Minibinder design against phosphoglycolate phosphatase

The target is phosphoglycolate phosphatase from Alphaproteobacteria: MKLAIFDVDGTLMDSQAMILASLNAAFTAEQLPVPSRPEMLGIVGLSLVKAMSVLRPDDEAQRHERLADAYKQAFWSYRANKSYLEIPFDGALDLLRRLQASNVLIGIATGKAQRGVRHIIDQFGLDGVFATIQTSDDAPSKPHPDMILQAMADCGTAREDTVMIGDAVFDIDMAHAAGVRAIAVSWGFQPLASLERAKPHAIVNSFNELEDTLAALWQERAA

The starting binder is: MTPREREVLDGMEERIRELAAQGPSKAEAKELRRSMAREYKALEASPEAQARYIAIVKADMRAFY

Every structure and outcome here is computed, and none is measured.

Q: Is the R33I candidate predicted to bind more strongly or more weakly than its parent, the starting binder?

A: More weakly. R33, in the binder's second helix, lies along target D154 and hydrogen-bonds to the backbone of A131 and D154. With isoleucine, the binder cannot be placed reliably. A short, branched side chain may lack the reach needed here.

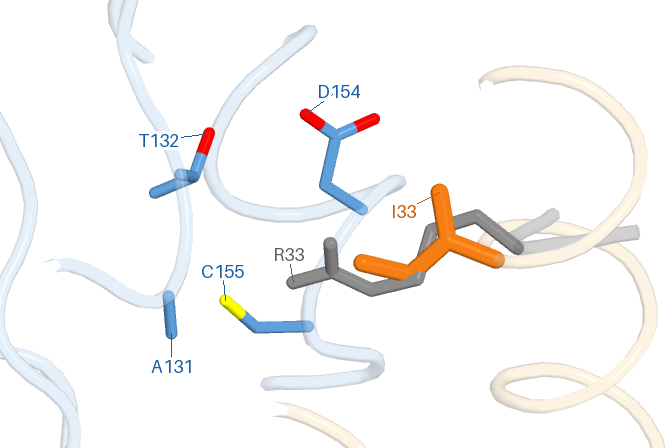
R33I near target A131, T132, D154 and C155, with the old side chain gray, the new one orange and target residues blue. Each close-up shows one of several predicted models, with close polar atoms joined by dashes; only those that persist from model to model count as bonds in the text.

Q: After K41Y and Q50E together, does predicted binding go down?

A: Yes, it does. Binder K41 only grazes target G156, while Q50, in the third helix, rests against target M1. The candidate's placement is uncertain, and the added ring and added negative charge cannot be judged separately.

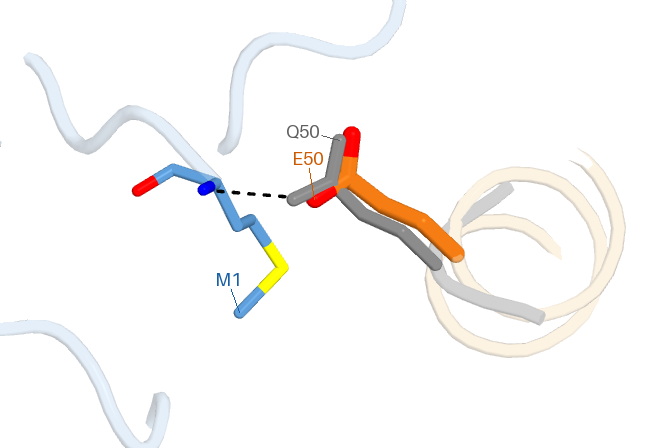
Q50E beside target M1.

Q: Does I54R help or harm predicted binding?

A: It harms it. I54, in the third helix, nestles against target M1, N103 and L105, and no dependable arrangement emerges with arginine. A charged group probably suits this largely greasy patch poorly.

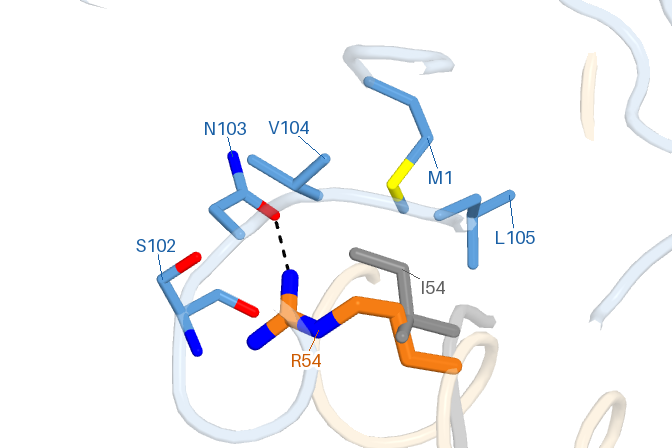
I54R among target M1, S102, N103, V104 and L105.

Q: Is Y40E expected to make a stronger or weaker binder than the parent?

A: A far weaker one. The ring of Y40, in the second helix, leans on target M1, and with glutamate the binding position becomes unclear. A carboxylate is likely a poor substitute for a broad nonpolar face beside methionine.

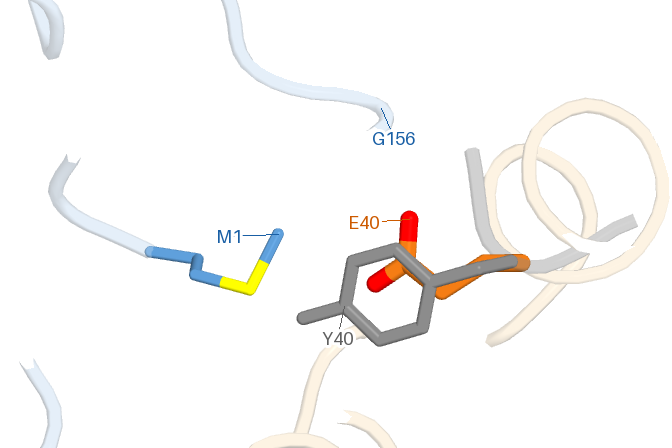
Y40E, laid onto the parent's pose, near target M1 and G156.

Q: Does modelled binding fall after A37W?

A: Yes, steeply. A37, in the second helix, brushes the target stretch from A153 to G156. The tryptophan candidate finds no convincing fit, which suggests that this light contact leaves too little room for a large ring.

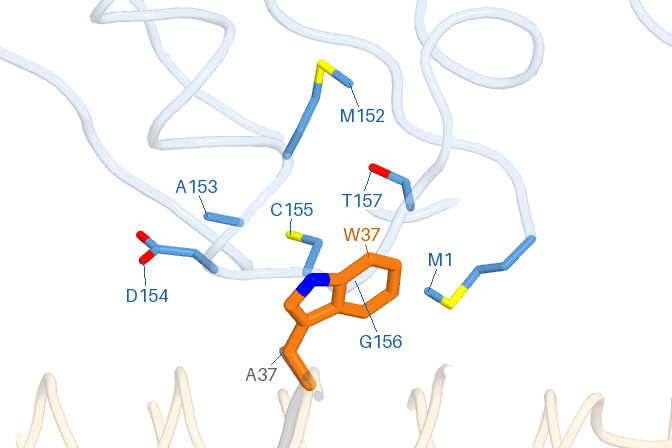
A37W, laid onto the parent's pose, near target M1 and M152 through T157.

Q: Do A21E and K41S together help or harm predicted binding?

A: They help greatly, and this candidate becomes the parent. Position 21, in the first helix, has no lasting contact with the target before or after. S41 skims target G156, much as lysine did. Both replacements make the binder more negative, but the contacts do not explain the gain, and neither can take the credit alone.

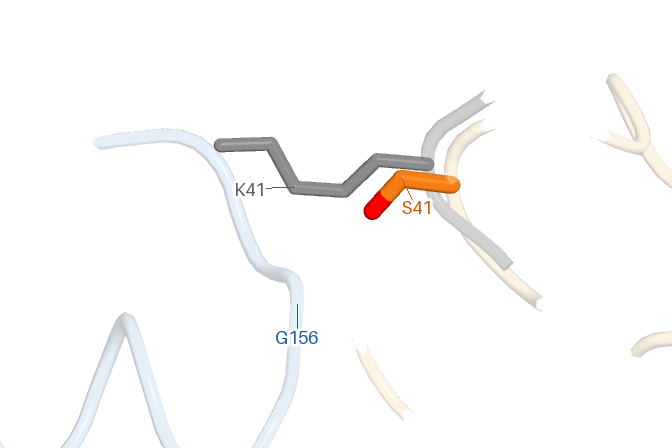
K41S beside target G156.

Q: With K26L and R33N, is computed binding stronger or weaker than the parent's?

A: Weaker. In the second helix, L26 cannot keep lysine's hydrogen bond to target Q114, and N33 gives up the backbone bonds to target A131 and D154, retaining only a faint touch on D154. Binder V57 also leaves target A131. Binder K58 gains backbone bonds to target S102 and V104 and contact with L105, apparently too little to compensate. Either replacement could be responsible.

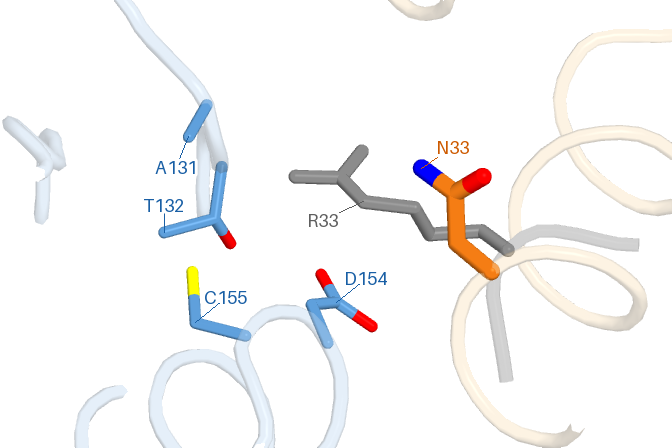
R33N near target A131, T132, D154 and C155.

Q: Does V57A lower predicted binding?

A: Yes, by a lot. V57, in the third helix, sits against target A131, and with alanine the complex is no longer well defined. Trimming the valine probably leaves a gap in a close nonpolar fit.

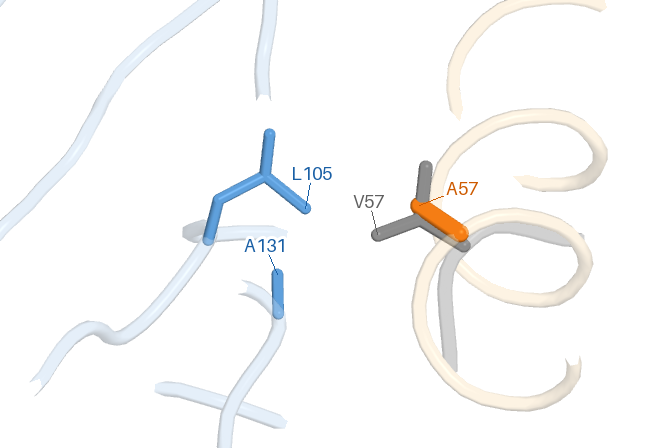
V57A beside target L105 and A131.

Q: Put plainly, is Y53R expected to help or harm binding?

A: To harm it. Y53, in the third helix, touches target M1 and hydrogen-bonds to the backbone of C155. Arginine keeps only the M1 contact. Binder A37, V57 and Y65 gain contacts with target C155, L105 and I133 respectively, but binder R33 loses its backbone bonds and R34 no longer lies against target D154. The rigid tyrosine may help seat the neighboring helix.

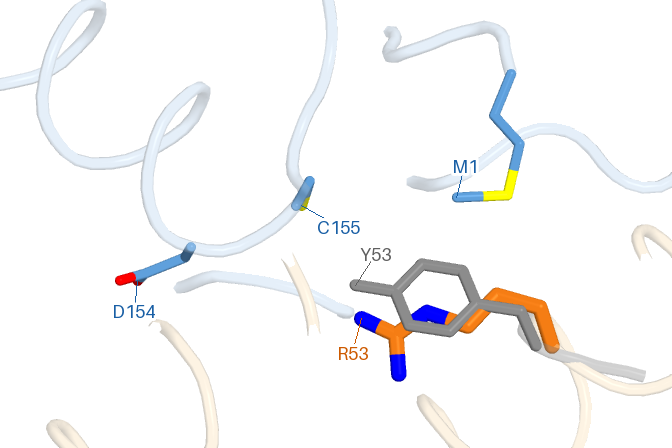
Y53R near target M1, D154 and C155.

Q: Is the candidate with R34Y and I54W predicted to be stronger or weaker than the parent?

A: Much weaker, with no trustworthy placement. R34, in the second helix, lies against target A153 and D154 and forms a salt bridge with D154, which tyrosine cannot do. Tryptophan may also crowd the spot binder I54 fills by target M1, N103 and L105. Their separate costs are unknown.

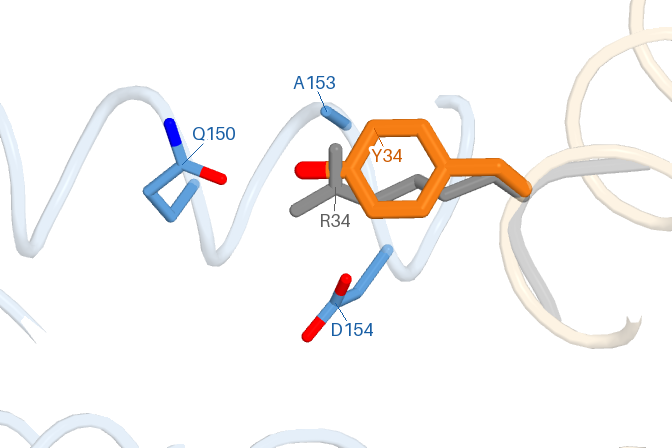
R34Y, laid onto the parent's pose, near target Q150, A153 and D154.

Q: With A21E and K41S now in the parent, does Y40E bring predicted binding down?

A: Yes, sharply again. The ring against target M1 is gone and the binder's position is unresolved. The same result in both backgrounds supports a need for nonpolar bulk here.

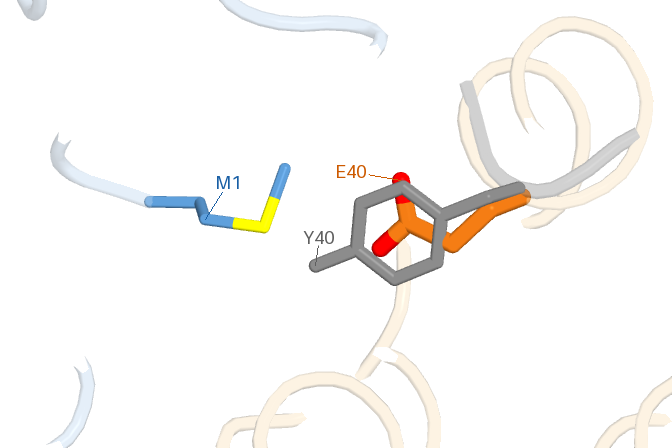
Y40E, laid onto the parent's pose, beside target M1.

Q: Does Y40F help or harm modelled binding?

A: It helps, and the candidate becomes the parent. Phenylalanine keeps the contact with target M1 while shedding tyrosine's hydroxyl. Elsewhere, binder Y65 reaches target I133 and binder Y53 slips off M1. Taken with the glutamate results, this suggests that M1 prefers a purely nonpolar partner at position 40.

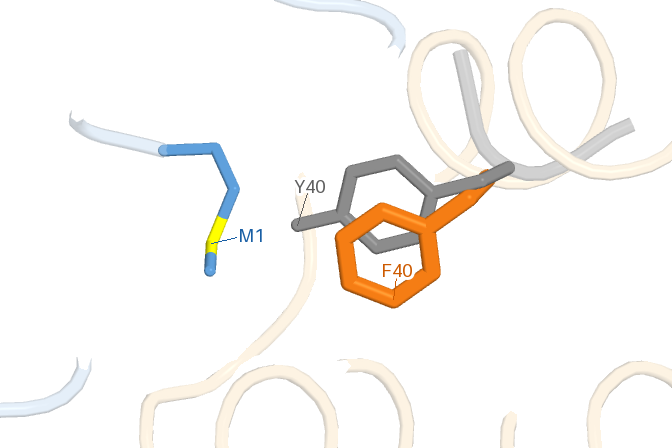
Y40F beside target M1.

Q: Does Q50M leave the binder stronger or weaker in the predictions?

A: Weaker. Methionine rests against target M1 as glutamine does, and binder Y53 even regains its M1 contact. The contacts do not account for the drop, but adding nonpolar character near M1 evidently does not always pay.

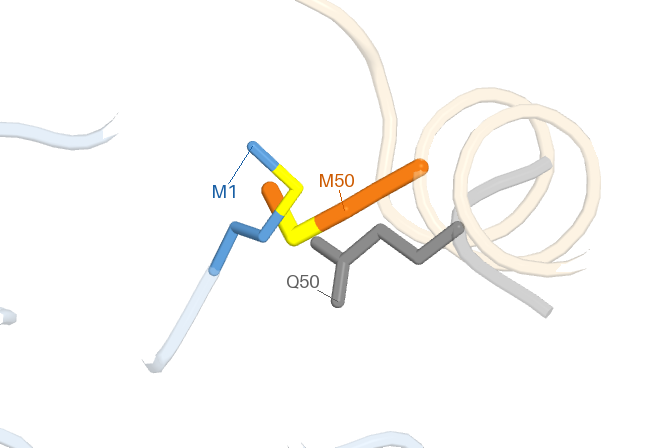
Q50M beside target M1.

Q: After K58Y, does computed binding go down?

A: No, it goes up, and this candidate becomes the parent. In the previous parent, K58 of the third helix rests only against target G128. Tyrosine spreads across target Q100, L105 and G128 through A131, and hydrogen-bonds to the backbone of I106 and V129. Binder Y53 returns to target M1, while binder Y65 leaves I133. The site seems to suit a ring that fills space and carries a hydroxyl for exposed backbone groups.

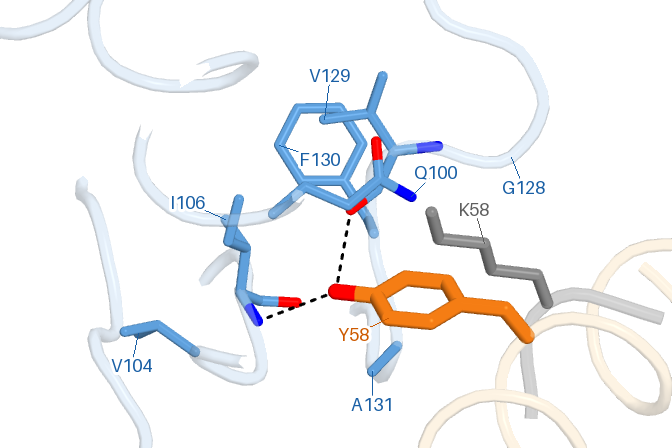
K58Y among target Q100, V104, I106, G128, V129, F130 and A131.

Q: Is Y65F a help or a harm to predicted binding?

A: Neither, really, so the parent keeps Y65. The binder's last residue hydrogen-bonds to target R118 through its own backbone, and phenylalanine does the same. That probably explains why the hydroxyl is dispensable.

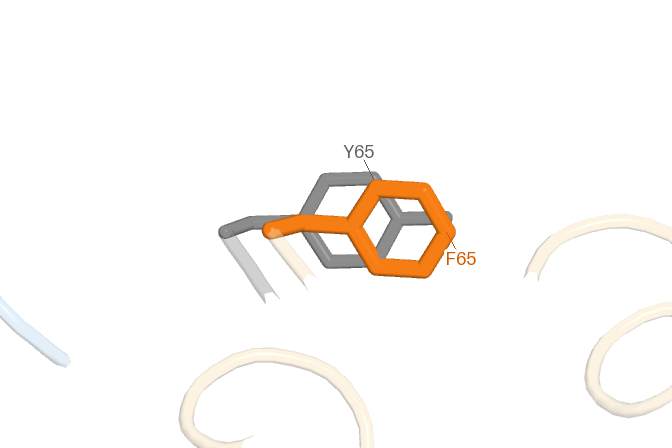
Y65F, with no target residue close enough to be drawn.

Q: Is R33M expected to bind more strongly or more weakly than the parent?

A: About on par, so R33 stays. Methionine loses the backbone bonds to target A131 and D154 but still lies along D154. Binder K30 gains a salt bridge to D154, and binder R62 meets target G128, while binder Y58 loses G128 and its bond to V129. Compared with isoleucine and asparagine, tried in earlier parents, methionine suggests that a long, flexible side chain can suffice, perhaps with help from K30.

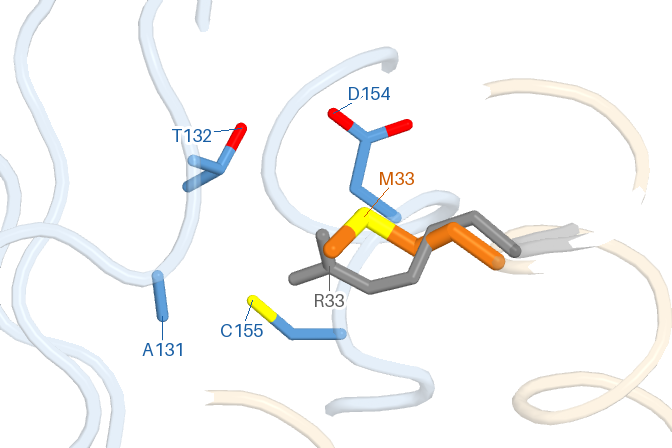
R33M near target A131, T132, D154 and C155.

Q: Do R34K and Y58M together reduce predicted binding?

A: Yes, greatly. K34 keeps the positive charge but makes no persistent target contact, so the salt bridge to D154 disappears. M58 still touches target G128, F130 and A131, but loses the rest of tyrosine's contacts, including its backbone bonds. Binder S41 also loses a hydrogen bond to the backbone of target G156, and binder Y53 leaves M1. The loss cannot be assigned to one replacement.

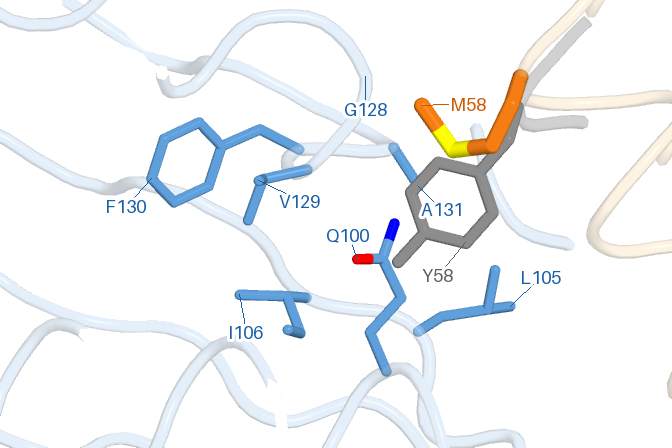
Y58M among target Q100, L105, I106, G128, V129, F130 and A131.

The best design overall carries A21E, Y40F, K41S and K58Y. It is predicted to bind far better than the start, with a confidently modelled interface.

Its sequence is: MTPREREVLDGMEERIRELAEQGPSKAEAKELRRSMAREFSALEASPEAQARYIAIVYADMRAFY

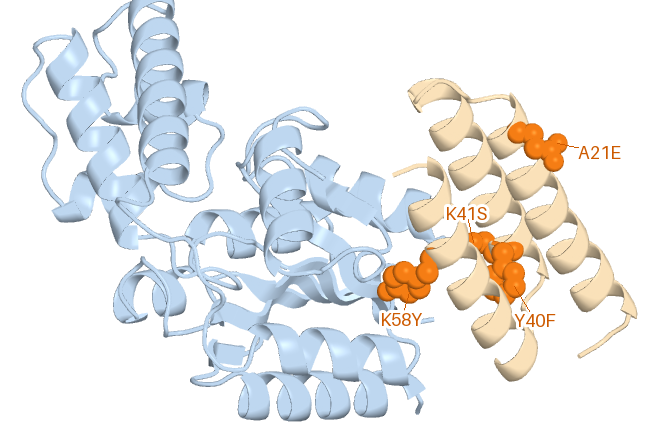
The whole final complex, with the target pale blue, the binder pale orange and side chains that differ from the start as orange spheres.

For this target, the predictions favor a close nonpolar fit edged with hydrogen bonds to its backbone. In the binder's third helix, that means I54 against target N103 and L105, V57 against L105 and A131, and tyrosines at 53 and 58 reaching the backbone at C155 and at I106 and V129. Binder M61 meets target F130, A131 and I133, though it is never varied. Around target M1, phenylalanine is preferred at binder position 40, and glutamine over methionine at 50.

Near target D154, the predictions favor a long side chain at binder position 33, either arginine or methionine. R34 supplies a salt bridge and appears worth keeping, although it is changed only alongside other replacements. Position 37 seems to need a small residue, and S41 by target G156 is favored as a pair with E21. Position 65 accepts tyrosine or phenylalanine.

The predictions argue against isoleucine at 33, tryptophan at 37, glutamate at 40, arginine at 53 or 54, and shrinking the valine at 57.